Scientist: This site on a bacterial DUF3786 domain-containing protein mixes greasy helical surfaces with charged side chains. How does a minibinder cover the former while accommodating the latter?

The target is: MKGKNMITKSQVFEETLKNYLGQLAQIEFKYLENILGIEVEKEEVLIPFFGKPYRISAKGVIDPSGKQPPLEISVVLCKYLLLYPKTNPIADQWVSYRDFKDSGPLTKFFLNAAEQPVAHHFSGRLDELKASCDMLGGYQPFIKLSYELSVQFNPLPKVPLLLLYNDADDEFPSHCSILFERRAEKYLDAECLAILGMLLSVYLRKRIEKELTIKYD

The starting binder is: SVKEEIKELIEKILNALHEIQKKFGARRIIIAFKMANEVYENYDNEDAIDDIIDLLEYIEDVLELENLSEEEQDEIIEEILDYFFRIRRKE

The two are predicted to dock like this:
Amino acid sequence: MKGKNMITKSQVFEETLKNYLGQLAQIEFKYLENILGIEVEKEEVLIPFFGKPYRISAKGVIDPSGKQPPLEISVVLCKYLLLYPKTNPIADQWVSYRDFKDSGPLTKFFLNAAEQPVAHHFSGRLDELKASCDMLGGYQPFIKLSYELSVQFNPLPKVPLLLLYNDADDEFPSHCSILFERRAEKYLDAECLAILGMLLSVYLRKRIEKELTIKYD
Amino acid sequence: SVKEEIKELIEKILNALHEIQKKFGARRIIIAFKMANEVYENYDNEDAIDDIIDLLEYIEDVLELENLSEEEQDEIIEEILDYFFRIRRKE
Repeated sequence: MKGKNMITKSQVFEETLKNYLGQLAQIEFKYLENILGIEVEKEEVLIPFFGKPYRISAKGVIDPSGKQPPLEISVVLCKYLLLYPKTNPIADQWVSYRDFKDSGPLTKFFLNAAEQPVAHHFSGRLDELKASCDMLGGYQPFIKLSYELSVQFNPLPKVPLLLLYNDADDEFPSHCSILFERRAEKYLDAECLAILGMLLSVYLRKRIEKELTIKYD
Repeated sequence: SVKEEIKELIEKILNALHEIQKKFGARRIIIAFKMANEVYENYDNEDAIDDIIDLLEYIEDVLELENLSEEEQDEIIEEILDYFFRIRRKE
């Protein structure tokens, strides 16, 4: 017996997105602008995602260039709109990914897809990491930390990330940690938080590769 | 061949994840989809069986987190496990 229903990325994408958009249609986002840090124009929501405007409507999710973004970005944006807290959560300390509800199955993924790729890629190249952070809109955190590099990002208005990095030396390999505010789990589930960390890692490494490639053309 | 059976197993896994979206709505399966697609694109790798094991363990953990009933979980995973163990017996 041979199955004829082979899945394509396009089929999974469309069905997943259709499901989320159906849920979003039941929410009145005009009253959530302050809670989520979003802008609502008629029936369209504008969300800054890593500093760039994404648009969500009944027609779908549109990136800054007018195209449909990858599935994982569409899901994070939809979940951010779906999981809003009823009141602004109290700001608290920076925590590790493993401290979140339901993060257990994904702790190894977060290390391997978000943290370690940064440490491996930028080992011995701290100045390149600093440059990538600046180009991605990173800024200095308010708290004083004893890392060689500490940079904060806003992938979503209410879900900042804190990158902590020590470069390799004679005794230790390079080390990267990506932390969240405890309250991040009020805005996104553990899967979406892991996706944010992975995307930060991808964007940091991709920006350096793009700059080097363009330079040698 | 074993490589063709591995490819068919991954296709069954992708179909099951798709059925979760169709039958139970939007669940936390996006990372599972990414993992499965990576194995599918690299099914010729000598590590493909180990990658499938990691994927199946992750899927079982996700199904438990989503509070699906035992019947719902069996519907999704049992055929996949039967096929996986048949492949393993041939080795």

Colleague: We can compare each design with the template, meaning the best design so far. All structures and outcomes here are computed predictions, untested by experiment.

Scientist: Binder loop residue R28 forms a salt bridge with target D102 and touches D189 and E191, while F33 in binder helix 2 meets target V12. Does R28Y with F33M compromise recognition?

Colleague: No, predicted recognition improves greatly, and this becomes the template. Y28 hydrogen-bonds to the target's D102 backbone and rests against P105 and L106. M33 reaches target V12, F13, T16 and L71. The binder shifts, bringing its L14 against target K9, V12 and F13. Better hydrophobic coverage may explain the gain, but neither mutation can be credited alone.

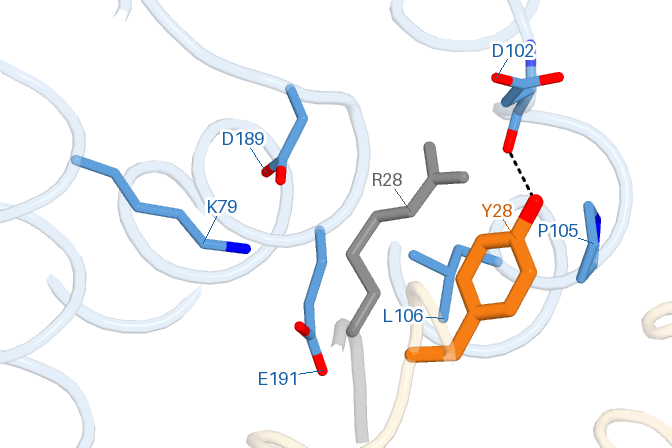
R28Y is shown with the old side chain gray, the new one orange, and target residues including D102, P105 and L106 blue. In every panel, a dashed line is a polar contact in that particular model; some don't hold up in repeat predictions, and the text doesn't count them.

Scientist: In binder helix 1, K12 touches target M6, while N15 touches target M6 and I7 and hydrogen-bonds to the I7 backbone. Does K12Y with N15I render the binder less effective?

Colleague: Yes, it is predicted to be less effective, so the template stays. Y12 finds no lasting partner, and I15 only grazes target N5 and I7. An isoleucine side chain cannot hydrogen-bond, which may contribute.

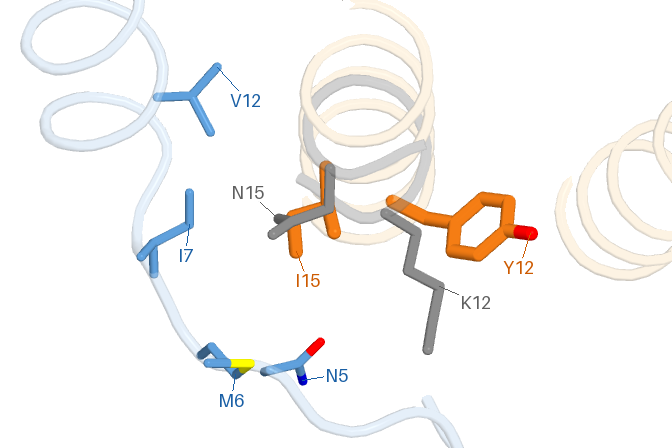
N15I and K12Y are shown with target N5, M6, I7 and V12.

Scientist: Binder I30, in helix 2, lies against target E72, V75 and E191, with a hydrogen bond from its backbone to E191. Up, down or flat: how does I30V with N15I affect binding?

Colleague: Down, in the prediction, and neither is kept. V30 retains those contacts, while I15 touches target I7 without the hydrogen bond. Both weaker designs share N15I, suggesting that the asparagine matters, though neither isolates it.

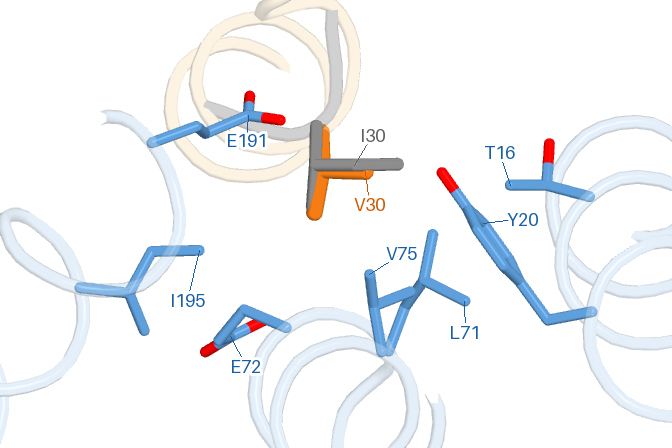
I30V is shown with target residues including E72, V75 and E191.

Scientist: H18 in binder helix 1 touches target V12 and hydrogen-bonds to E15. Is it true that H18Y would leave binding unaffected?

Colleague: Yes, predicted binding is essentially unaffected, and H18 stays. Tyrosine contacts target I7, V12 and E15 without that hydrogen bond, so added packing may offset the polar loss.

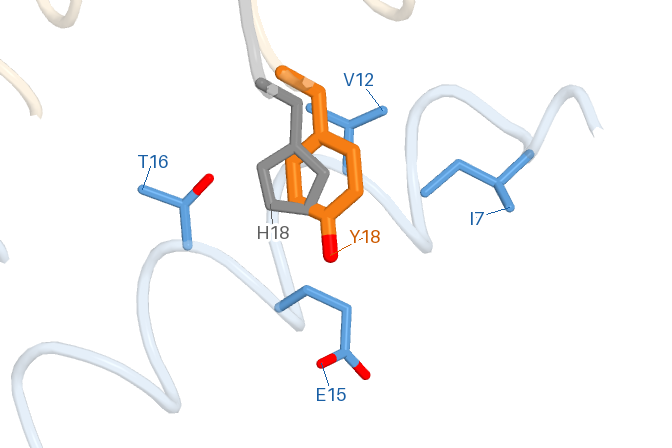
H18Y is shown with target I7, V12, E15 and T16.

Scientist: E19 in binder helix 1 has no regular partner, while binder Y28 engages target D102, P105 and L106. Does E19K with Y28L compromise recognition?

Colleague: Yes, predicted recognition suffers badly, and the pair is dropped. The binder cannot be placed reliably, so its new contacts are unknown. Leucine lacks tyrosine's ring and hydroxyl, a plausible cause, but the charge reversal could also contribute.

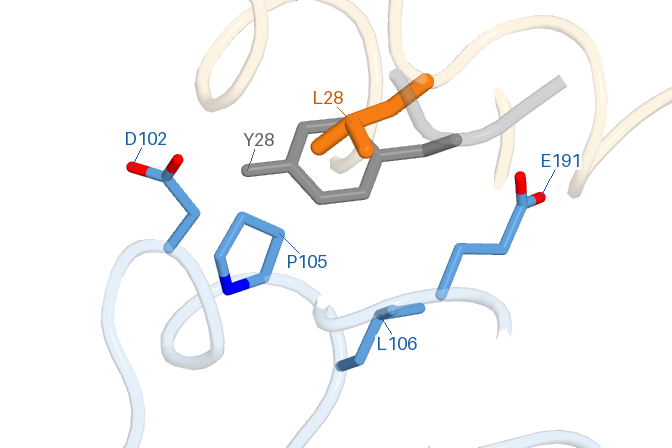
Y28L is overlaid on the template's pose, with target D102, P105, L106 and E191.

Scientist: Binder loop residue R27 forms a salt bridge with target D102. Does R27E render the binder less effective?

Colleague: Yes, far less effective in the model, so R27 stays. The binder shifts, and E27 pairs with target K79 and hydrogen-bonds to Y20, but sits near the negative D189. Binder L14 and N15 also lose some packing. The new polar contacts apparently cannot repay the lost bridge and the displacement.

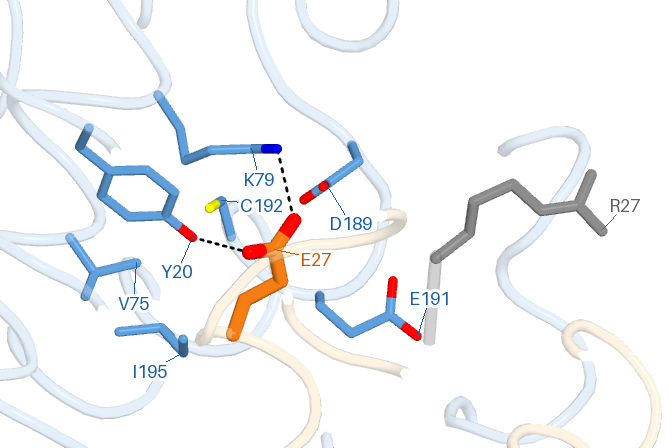
R27E is shown with the old binder overlaid on the new pose, near target Y20, K79, D189 and E191.

Scientist: E75 in binder helix 4 only brushes target M1. Up, down or flat: what does E75D do to binding?

Colleague: Flat, as computed, and it is not kept. The shorter aspartate makes no persistent contact, so there is probably little to lose here.

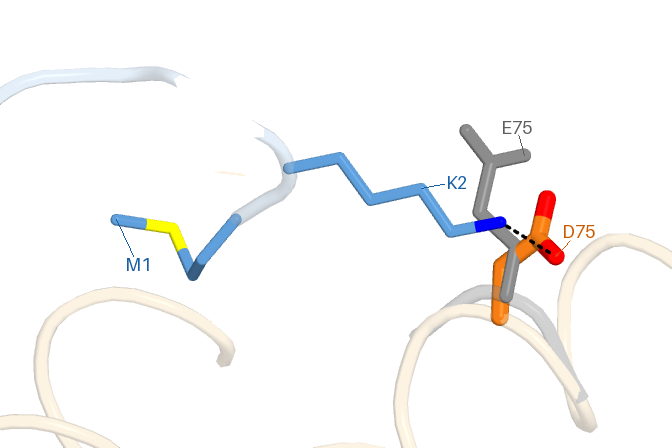
E75D is shown with target M1 and K2.

Scientist: L14 in binder helix 1 nestles against target K9, V12 and F13. Is it true that L14V would leave binding unaffected?

Colleague: No, predicted binding drops sharply, so L14 stays. Valine scarcely reaches target V12, the pose moves, and binder N15 loses its hold on target M6 and I7. Leucine's extra reach probably helps seat this helix, and valine is also a poorer helix former.

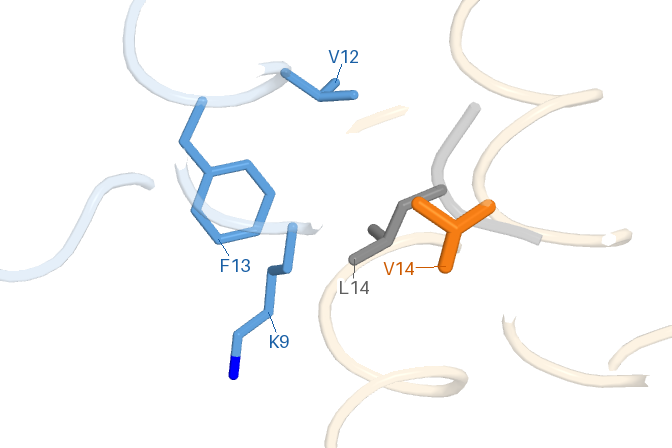
L14V is shown with target K9, V12 and F13.

Scientist: I31 in binder helix 2 contacts target L106, F109, I195 and E191, and its backbone bonds to E191. Y58 in binder helix 3 touches target L106. Does I31K with Y58R compromise recognition?

Colleague: Yes, severely, according to the prediction, and both are discarded. No dependable binding arrangement emerges. Burying positive charges against a largely greasy patch is probably costly, though their separate effects are unknown.

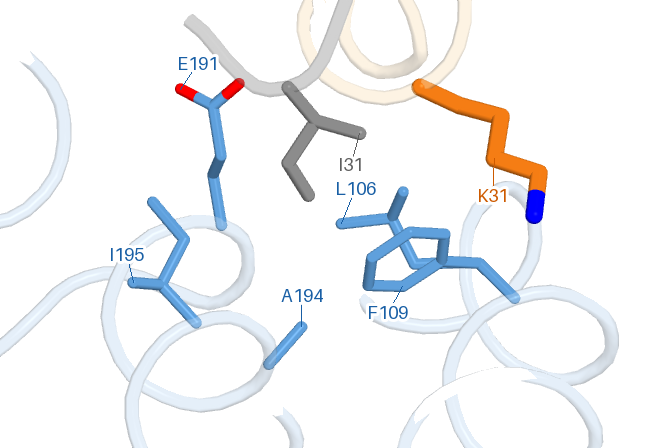
I31K is overlaid on the template's pose, near target L106, F109 and I195.

Scientist: A16 in binder helix 1 touches target M1. Does A16P render the binder less effective?

Colleague: Yes, it is expected to be far less effective, and alanine stays. The binder's placement becomes uncertain. Proline lacks the backbone hydrogen that a helix needs, so it may distort the segment carrying binder L14 and N15.

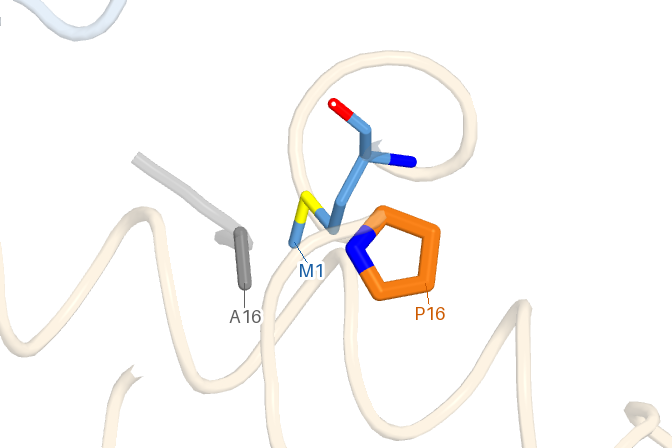
A16P is overlaid on the template's pose beside target M1.

Scientist: K34 in binder helix 2 lies against target E72 and M198. Up, down or flat: how does K34Y affect binding?

Colleague: Up, in the prediction, and this becomes the template. Y34 has the same partners, but its ring may cover the methionine better. Elsewhere, binder M35 gains contact with target F109, and binder E11 bonds to the target's K9 backbone. Binder L14 and M33 lose some packing, so the benefit may reflect a wider adjustment.

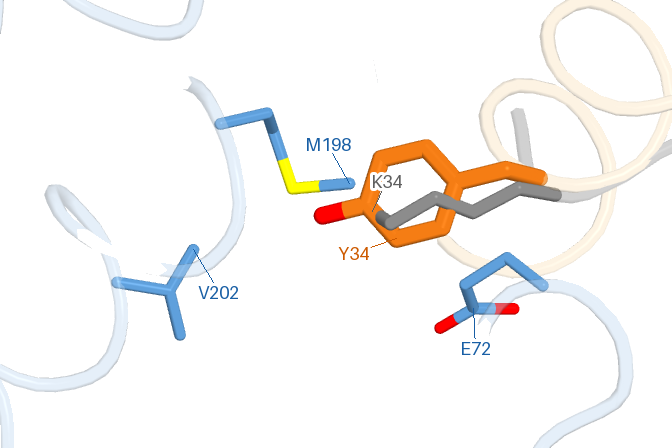
K34Y is shown with target E72, M198 and V202.

Scientist: Binder K12 still touches target M6. Is it true that K12N would leave binding unaffected?

Colleague: Yes, modelled binding is about the same, and K12 stays. Asparagine also touches target M6, suggesting that this contact needs no positive charge.

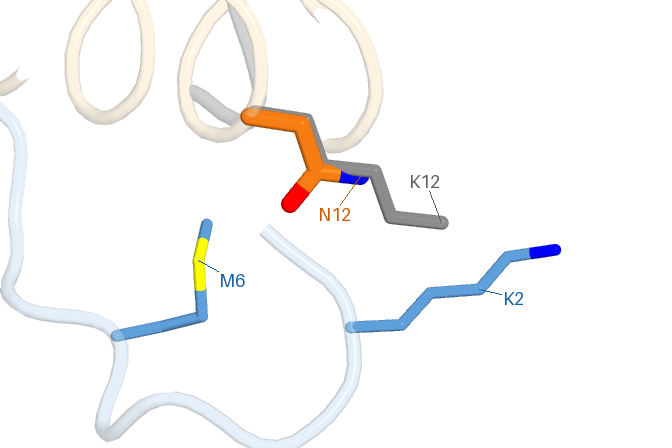
K12N is shown with target K2 and M6.

Scientist: Binder E19 now forms a salt bridge with target K4, as binder R27 does with target D102. Does E19D with R27I compromise recognition?

Colleague: Yes, predicted recognition falls steeply, and neither is kept. There is no trustworthy pose to inspect. Isoleucine cannot form arginine's salt bridge, an explanation consistent with R27E, but the shortened acid may matter too.

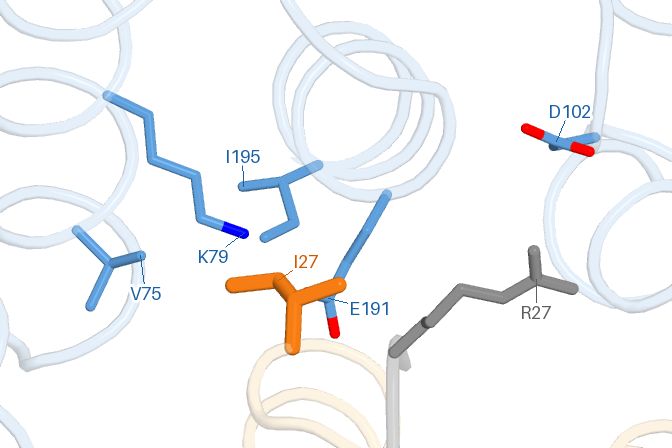
R27I is overlaid on the template's pose, near target K79, D102 and E191.

Scientist: E11 in binder helix 1 hydrogen-bonds to the target's K9 backbone. Does E11Y render the binder less effective?

Colleague: No, it is predicted to be about equally effective, and the template stands. Tyrosine leans on target M6 instead, perhaps trading the hydrogen bond for packing of similar worth.

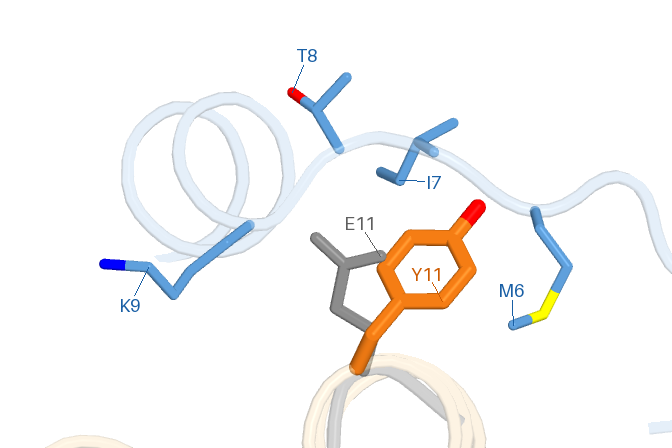
E11Y is shown with target M6, I7, T8 and K9.

Scientist: Y40 in binder helix 2 rests against target K9. Up, down or flat: how does Y40A affect binding?

Colleague: Flat, as modelled, so Y40 stays. Alanine hardly reaches target K9, which suggests that the ring contributes little.

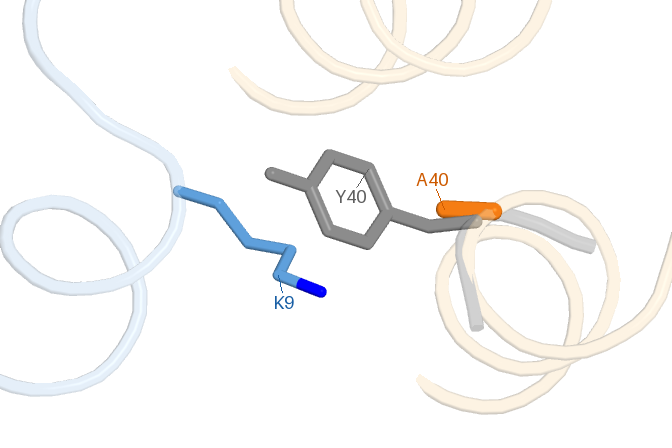
Y40A is shown with target K9.

Scientist: Which design is best overall?

Colleague: The one carrying R28Y, F33M and K34Y, which has a confidently modelled interface and is predicted to bind far better than the start.

Its sequence is: SVKEEIKELIEKILNALHEIQKKFGARYIIIAMYMANEVYENYDNEDAIDDIIDLLEYIEDVLELENLSEEEQDEIIEEILDYFFRIRRKE

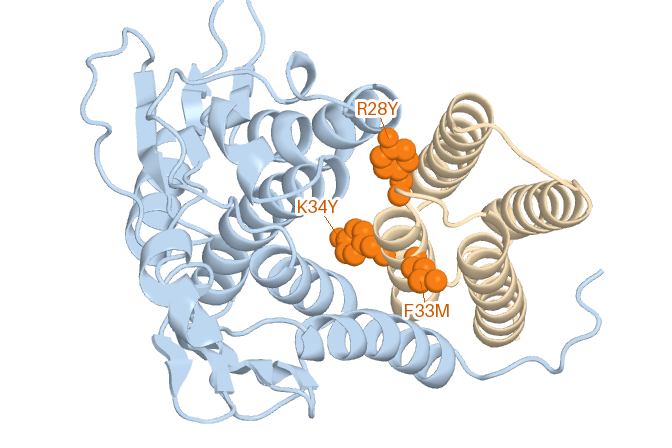
The whole final complex is shown with the target pale blue, the binder pale orange, and side chains that differ from the start as orange spheres.

Scientist: So what does this target want from a binder?

Colleague: The predictions favor hydrophobic packing flanked by well-placed polar groups. In binder helix 1, that means leucine at 14 against target K9 and F13, and probably asparagine at 15 for the target's I7 backbone. In the loop, they favor arginine at 27 for target D102 and probably tyrosine at 28 over target P105 and L106, though its gain comes jointly with methionine at 33.

In binder helix 2, the backbone at 29 to 31 bonds to target E191, while the nonpolar I30 and I31 cover target V75, L106, F109 and I195. Tyrosine is preferred to lysine at 34, beside target M198.

Binder positions 11, 12, 18, 40 and 75 tolerate the single mutations tried. The predictions argue against shortening L14, reversing the charge at 27, putting proline inside helix 1 and, less certainly, placing positive charges against the target's L106 patch.